The starting design was a 119-residue nanobody that sat against a mostly helical face of its target, a DUF732 domain-containing protein from Mycobacteriaceae.

Starting nanobody: QVQLQESGGGLVQPGGSLRLSCAASGFTLGTYILYWVRQAPEKGLEWVSTISGRGNSKYYKDSVKGRFTVSRDNAKNTLYLQMNSLKPEDAAQYYCARLAVSPFGIHYRGQGTQVTVSS

Target: MRALTAVLATFLTSVLLAAPTAADPDTDFTNELHTYGIYGQPDYHAWIAKTTCERLHRGIDKDVYASATFVGRNLTHDTTTGQAWQFLAAALGTYCSDQLVRFDAATQ

This is the structural model for those sequences.
Amino acid sequence: MRALTAVLATFLTSVLLAAPTAADPDTDFTNELHTYGIYGQPDYHAWIAKTTCERLHRGIDKDVYASATFVGRNLTHDTTTGQAWQFLAAALGTYCSDQLVRFDAATQ
Amino acid sequence: QVQLQESGGGLVQPGGSLRLSCAASGFTLGTYILYWVRQAPEKGLEWVSTISGRGNSKYYKDSVKGRFTVSRDNAKNTLYLQMNSLKPEDAAQYYCARLAVSPFGIHYRGQGTQVTVSS
């Protein structure tokens, strides 16, 4: 009869606090979209948003209307105009906040 | 009528602190992405900080990270910017803003509040 060797397992009592700072931007973006009633594949939505930011950086989109058009073309047909603009707002706010000032420059 | 009104600016010494407030009327803050921008004399608008609609995520320009904290109080319908360790380069007119969510692309921004840092 072989005696069972007790392995002393060190119990690490790490209390994982649910800190909101641990959430990645893609998760925050998806959750924001859900508040607008926008559902779909999170990776595809993130791709649209990041591509919109790149288009602004490269000057492909000259204004926010061009960006909203790009967003609307890539969302489902039942997406409302209001939802396309909510998507655009969330995308800029999440992935390229530095570009937000480009839309403020003419309004003061 | 959607309106934003900034307050809390003033004169401080380098290393000092200020808390800016942005009071919203005509809409409820809780569903909108909000941001702070600033403008120094003879310069364009510069983005400072963004807060997500639920307040879960906060983003900062690199030069203010660790010194500035953006927050919201939905019960008071108010956005805040806590500014610590202020530097002369932080002196500017500060504005809070909401990105437009309509086909007309209208940004809502207040009159601003002046932050002056004596050198």

Every structure and binding outcome here came from computation, and none was measured. Residues are numbered sequentially along each chain, without an antibody scheme.

Of the three binding loops, CDR1 touched target Glu32, Tyr36, Ala90 and Leu100, while CDR2 hydrogen-bonded to target Asp28, Glu32 and Ser97. CDR3 covered a hydrophobic patch around target Trp85, Ala89, Leu100 and Phe103. In the binder's framework, Leu45 rested on target Asp104, and Trp47 on target Ser97 and Asp98. Each round altered the current lead, the best design so far.

Round 1 made the binder changes Tyr35→Leu, Thr50→Tyr and Ser52→Asn. Tyr35 had rested on target Leu100, Thr50 had hydrogen-bonded to target Ser97, and Ser52 had grazed target Glu32. Given these changes, the variant was expected to fall short of the starting design in binding. It could not be placed reliably on the target, so no contacts explained why.

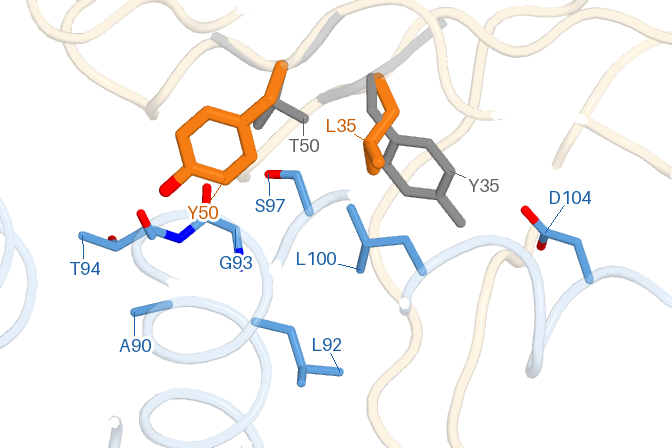
Thr50→Tyr and Tyr35→Leu on the earlier pose near target Ser97 and Leu100, with old side chains gray, new ones orange and target residues blue. These views use one predicted model apiece and draw its polar contacts as dashes; the description keeps to bonds found in a majority of the models.

Round 2 altered CDR3 with Pro103→Arg, Phe104→Gly and His107→Leu. The proline had lain against target Thr81 and Trp85, and the phenylalanine's backbone had bonded to target Tyr65. The histidine had touched target Phe103 and hydrogen-bonded to target Asp104. Once changed, the binder was predicted to grip more loosely than the current lead. Its pose was uncertain, and no single change could be blamed.

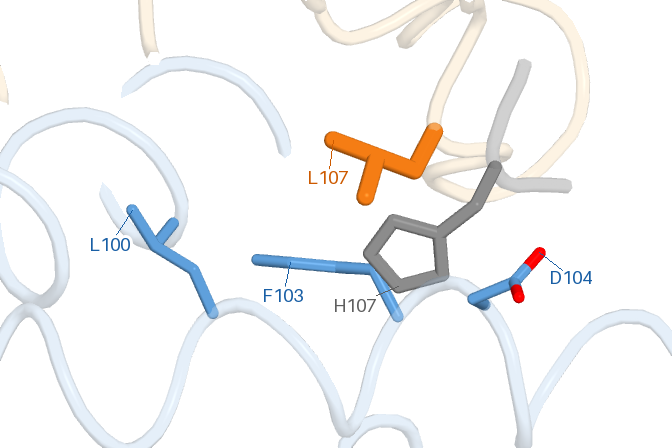
His107→Leu beside target Leu100, Phe103 and Asp104.

Round 3 combined Tyr35→Thr, Gly53→Arg and Ser57→Ile. The old residues had, respectively, touched target Leu100, made a backbone hydrogen bond to target Glu32, and hydrogen-bonded to target Asp28. Modelling suggested that the combination hindered recognition. No dependable pose emerged to separate the three effects.

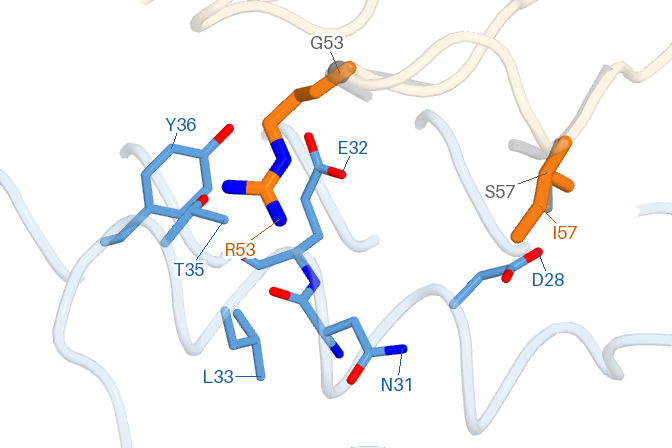
Gly53→Arg and Ser57→Ile on the earlier pose, near target Asp28 and Glu32.

Round 4 brought Gly53→Met, Asn56→Asp and Ser102→Asp. The glycine's backbone had bonded to target Glu32, while the other two had brushed target Asp28 and Trp85, respectively. With this variant, interaction was predicted to be disfavoured. Its contacts were unresolved, although an added negative charge near target Asp28 could have caused repulsion.

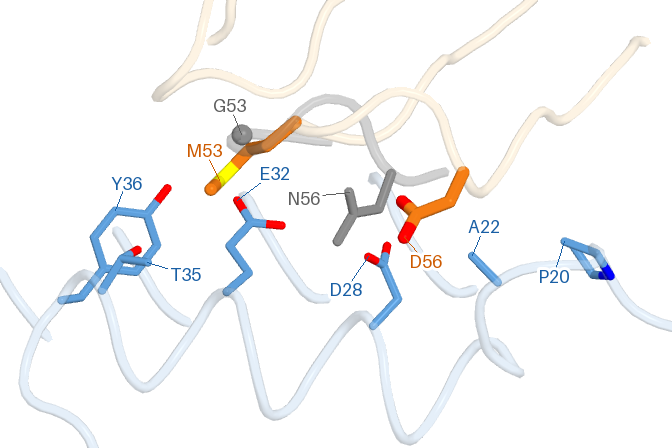
Gly53→Met and Asn56→Asp near target Asp28, Glu32 and Tyr36.

Round 5 made only Pro103→Met, where the proline had met target Thr81 and Trp85. The variant was expected to bind less well than the current lead. It had no trustworthy pose. Proline restricts the backbone, so it may have helped shape this version of CDR3.

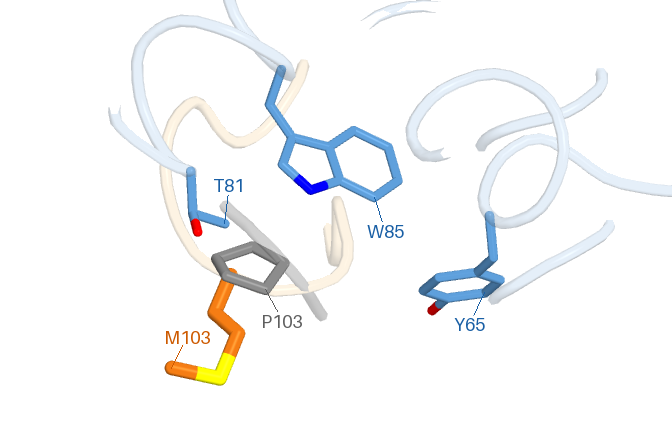
Pro103→Met with target Tyr65, Thr81 and Trp85.

Round 6 tried Tyr35→His, replacing the ring that lay on target Leu100. With that change made, the modelled grip was looser than the current lead's. The placement was again unclear. Histidine is smaller and more polar, and perhaps this particular interface had little packing to spare.

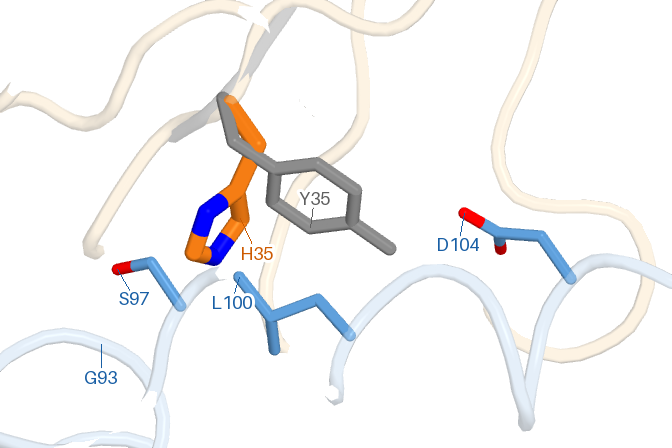
Tyr35→His on the earlier pose, beside target Gly93, Ser97 and Leu100.

Round 7 paired Tyr35→Trp with Tyr59→Gln. These tyrosines had rested on target Leu100 and Thr94, respectively. The calculation suggested that the pair impaired recognition. Without a reliable pose, the cause remained open.

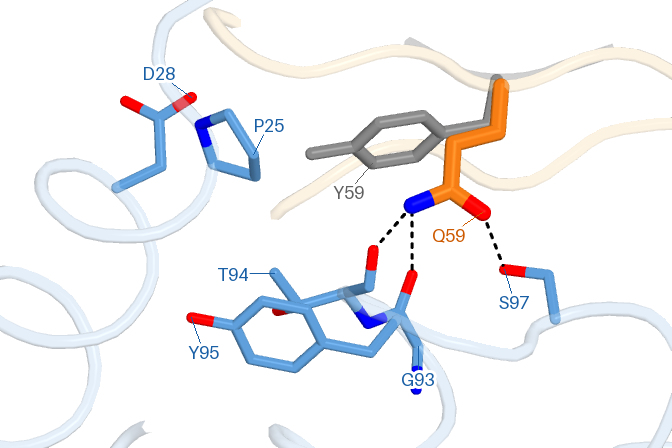
Tyr59→Gln near target Pro25, Asp28 and Thr94.

Round 8 introduced Ile33→Trp, Gly105→Pro and His107→Leu. The isoleucine had touched target Glu32 and Ala90, and the glycine had skimmed target Tyr65 and Trp85. The histidine had met target Phe103 and bonded to target Asp104. Interaction was predicted to be strongly favoured, and this variant became the current lead.

The pose shifted. Binder Trp33 lay across target Asp28, Glu32, Gly93 and Thr94, hydrogen-bonding to Glu32. Binder Pro105 nestled against target Trp85, Ala89 and Phe103. Binder Leu107 pressed on target Leu100 and Phe103 and made backbone-to-backbone hydrogen bonds with target Phe103 and Ala105. Binder Tyr59 gained a hydrogen bond to target Asp28, while binder Thr31 and Gly53 lost their backbone bonds. Fuller coverage of the hydrophobic patch plausibly helped, but credit belonged to the three changes together.

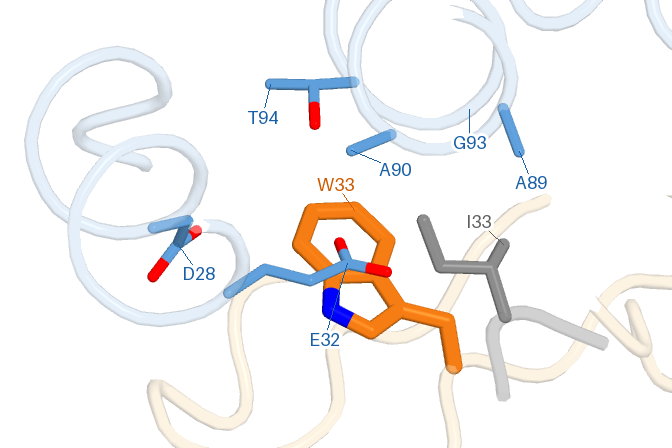
Ile33→Trp with target Asp28, Glu32, Gly93 and Thr94.

Round 9 made Tyr59→His. The tyrosine had lain on target Ala23 and Pro25 and hydrogen-bonded to target Asp28. Given this change, binding was expected to fall short of the current lead's. Histidine only grazed target Pro25 and Thr94, probably lacking the reach to keep the tyrosine's contacts.

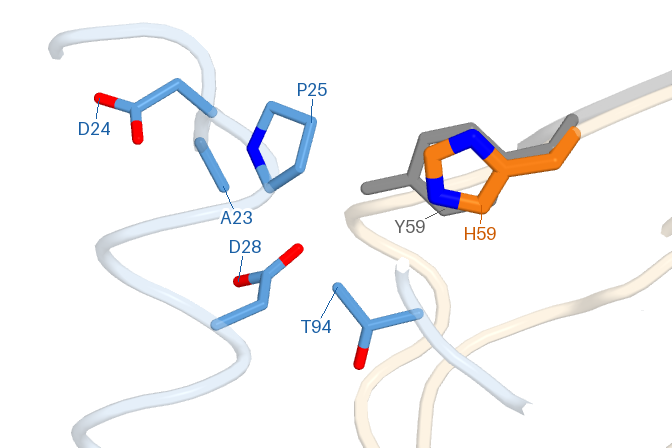
Tyr59→His near target Ala23, Pro25 and Asp28.

Round 10 combined Leu99→Val and Leu107→Trp. Both leucines had touched target Leu100 and Phe103. The first also reached target Ala89, and the second's backbone bonded to target Phe103 and Ala105. Once changed, the binder was predicted to grip far more loosely than the current lead.

Binder Val99 kept only target Phe103. Binder Trp107 spread onto target Asp104 and hydrogen-bonded to it, but lost the backbone bond to target Ala105. Neighbouring CDR3 residues lost packing on target Trp85 and Ala89. The bulky ring may have unseated the loop, though its effect was not isolated.

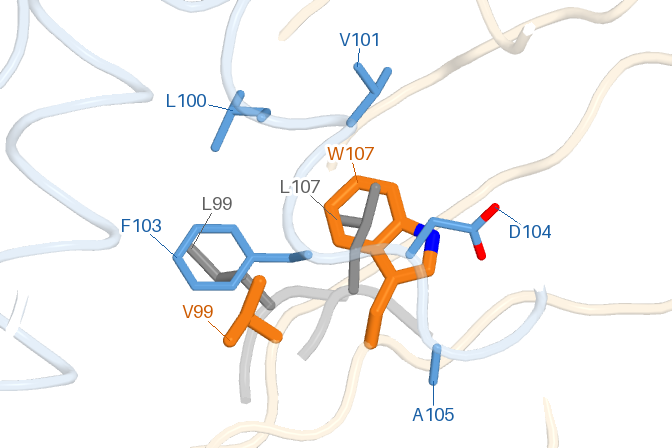
Leu107→Trp and Leu99→Val near target Leu100, Phe103 and Ala105, with the old binder laid onto the new pose.

Round 11 tried Tyr35→Ala, where the ring had covered target Gly93 and Leu100. Modelling suggested that recognition was about unchanged, and the current lead stayed. Alanine made no lasting contact. Apparently this interface depended less on that tyrosine than the starting one had.

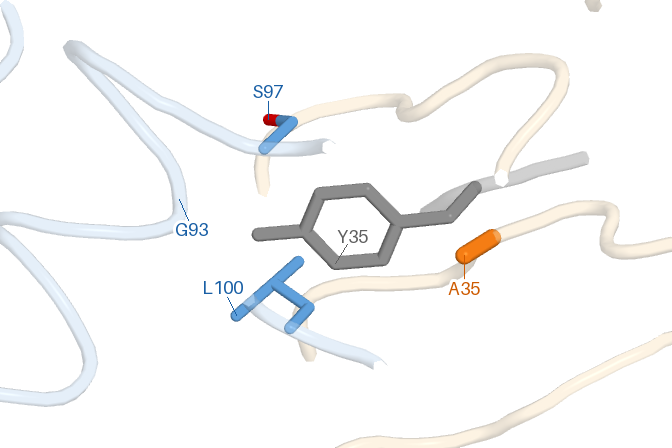
Tyr35→Ala beside target Gly93, Ser97 and Leu100.

Round 12 joined Tyr59→Asn to Pro105→Gly. The tyrosine had engaged target Ala23, Pro25 and Asp28, and the proline target Trp85, Ala89 and Phe103. In this variant, the computed interaction was disfavoured. The pose moved, with the asparagine bonding to the backbone of target Gly93 and the glycine merely brushing target Ala105. Losing proline's packing and stiffness may have compounded the loss of the tyrosine.

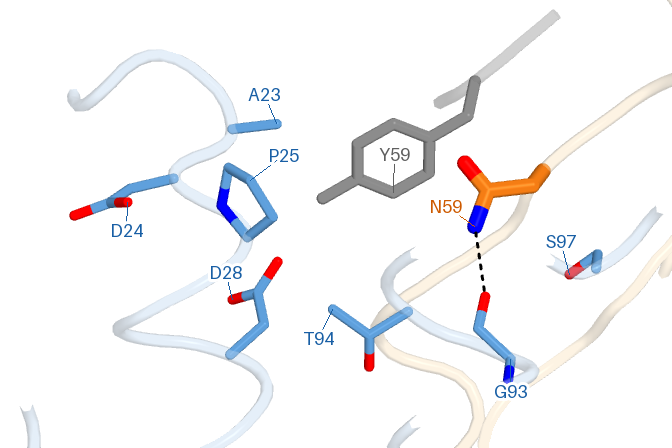
Tyr59→Asn with target Pro25, Asp28 and Gly93.

Round 13 made Leu99→Val and Phe104→Ile. The leucine had touched target Ala89, Leu100 and Phe103, and the phenylalanine target Trp85. Given both changes, the variant was expected to surpass the current lead in binding, and it took that place.

Binder Ile104 still met target Trp85, now joined by binder Val101, while binder Val99 only skimmed target Ala89 and Leu100. Smaller side chains may have let CDR3 settle better, though the contacts gave no clear explanation. Since Leu99→Val was accommodated here, Leu107→Trp looked the likelier problem in round 10.

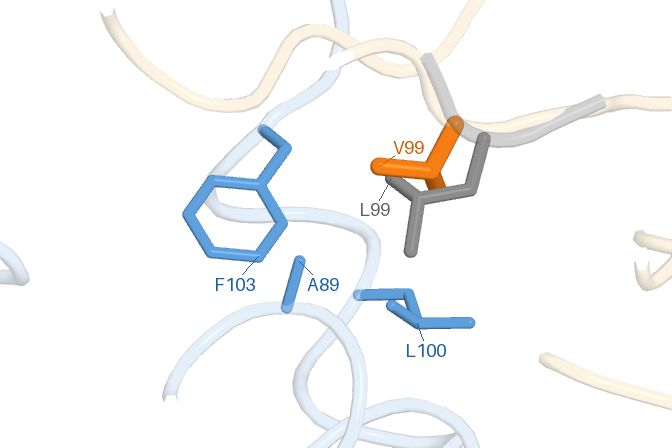
Leu99→Val near target Ala89, Leu100 and Phe103.

Round 14 paired Tyr35→His with Tyr59→Pro. The first tyrosine had covered target Gly93 and Leu100, and the second had engaged target Ala23, Pro25 and Asp28. With both replaced, the binder was predicted to grip about as tightly as the current lead, which was kept. Histidine retained target Leu100, proline grazed target Ser97, and binder Val99 gained target Phe103. Binder Trp33 and Ser57 lost contacts, so the structure did not readily explain the tie.

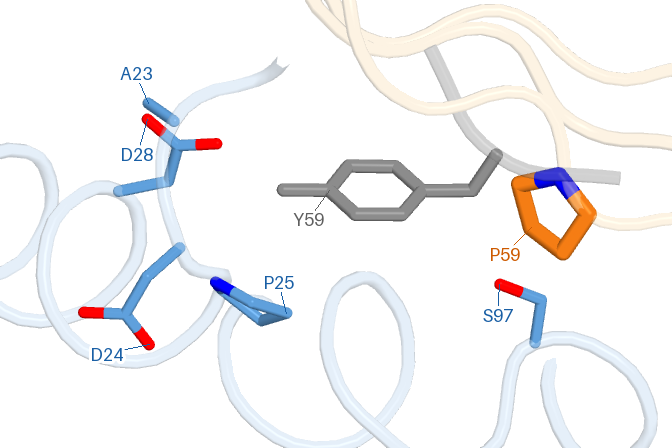
Tyr59→Pro near target Pro25, Asp28 and Ser97.

Round 15 tried Tyr59→His with Pro103→Ala. The tyrosine had held those same contacts, and the proline had only brushed target Trp85. Modelling suggested that the pair hindered recognition. Alanine kept that faint touch, while histidine just reached target Thr94. As in round 9, the histidine was the likely cost.

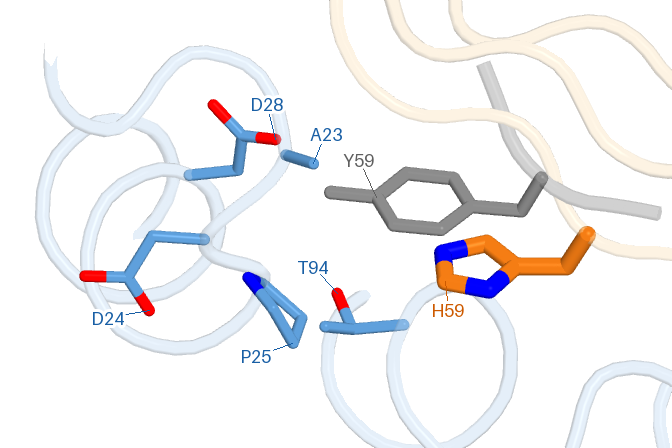
Tyr59→His with target Pro25, Asp28 and Thr94.

Round 16 combined Thr50→Asn, Tyr59→Ile and Val101→Ala. The threonine had bonded to target Ser97, the tyrosine had engaged target Ala23, Pro25 and Asp28, and the valine had met target Trp85 and Gln86. Interaction was predicted to be strongly disfavoured. Asparagine kept the Ser97 bond and added one to the backbone of target Gly93. However, isoleucine made only glancing contacts, alanine lost target Trp85, and binder Trp33 and Ile106 lost packing. The extra hydrogen bonding apparently could not repay these scattered losses.

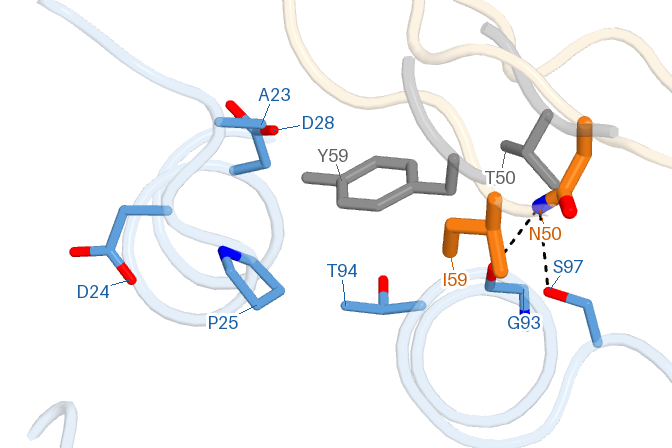
Tyr59→Ile and Thr50→Asn near target Asp28, Gly93 and Ser97.

Round 17 made Pro103→Gly and Ile106→Arg. The proline had skimmed target Trp85, and the isoleucine had rested on target Ala105. The variant was expected to roughly equal the current lead in binding, and was not carried forward. Glycine still brushed target Trp85, and arginine touched target Ala105 and Gln108. Both positions seemed tolerant in this setting.

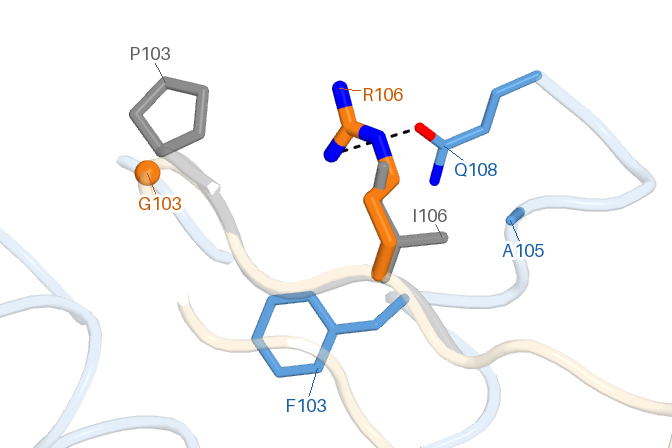
Ile106→Arg and Pro103→Gly with target Phe103, Ala105 and Gln108.

Round 18 tried Gly53→Arg, at a position with no steady target contact. Once this change was made, the binder was predicted to grip more tightly than the current lead, and replaced it. The arginine formed a salt bridge with target Glu32, although binder Trp33 lost its packing there. Pairing opposite charges probably supplied the gain. In round 3, the same change had come with two others and in a different pose, which may have masked its value.

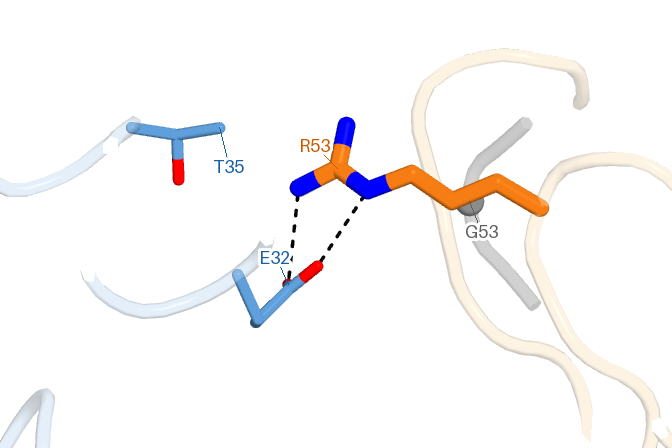
Gly53→Arg beside target Glu32 and Thr35.

Round 19 introduced Trp33→Arg, Ile104→Val and Pro105→Phe. The tryptophan had lain on target Asp28 and Thr94 and bonded to target Glu32. The isoleucine had met target Trp85, and the proline target Trp85, Ala89 and Phe103. The calculation suggested that these changes weakened recognition.

The new arginine formed a salt bridge with target Glu32, and phenylalanine reached further, onto target Val64, Leu88 and Leu92. Yet binder Val104 made only faint contact, binder Val101 lost target Gln86, and binder Leu107 lost packing on target Phe103. The new contacts may have come at the expense of the loop's fit.

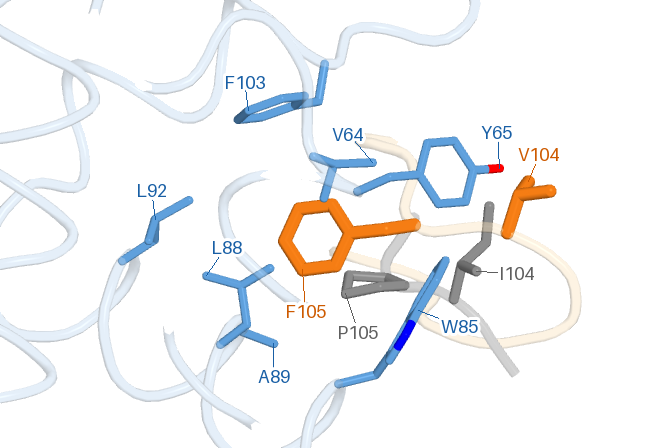
Pro105→Phe and Ile104→Val near target Trp85, Leu88, Ala89 and Phe103.

The best design was that of round 18, carrying Ile33→Trp, Gly53→Arg, Leu99→Val, Phe104→Ile, Gly105→Pro and His107→Leu. It was predicted to bind far better than the start, with a confidently modelled interface.

Final nanobody: QVQLQESGGGLVQPGGSLRLSCAASGFTLGTYWLYWVRQAPEKGLEWVSTISRRGNSKYYKDSVKGRFTVSRDNAKNTLYLQMNSLKPEDAAQYYCARVAVSPIPILYRGQGTQVTVSS

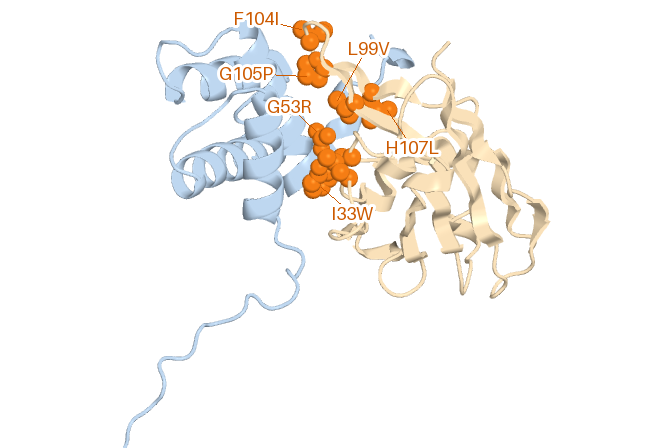
The final complex, with the target pale blue, the binder pale orange and side chains that differ from the start as orange spheres.

The predictions favoured a binder that covered the target's Trp85, Ala89, Leu100 and Phe103 with moderately sized hydrophobic side chains. In CDR3 these were Val99, Val101, Ile104, Pro105 and Leu107, the last also pairing its backbone with the target's. Facing the acidic target Asp28 and Glu32, they favoured hydrogen-bond donors and positive charge: a broad tryptophan at binder position 33, arginine at 53 and serine at 57. Binder Thr50 bonded to target Ser97, framework Leu45 and Trp47 added packing, and framework Arg109 formed a salt bridge with target Asp104.

Tyrosine was the safest choice at binder position 59, although it was not among the final design's firm contacts and one proline variant tied. Binder positions 35 and 103 were sensitive in the starting design but later tolerated smaller residues. The predictions argued against histidine at 59, and against combinations that put large aromatics at 105 or 107 or stripped packing from 101 or 105. Extra contacts at one residue were a poor guide when its neighbours lost theirs.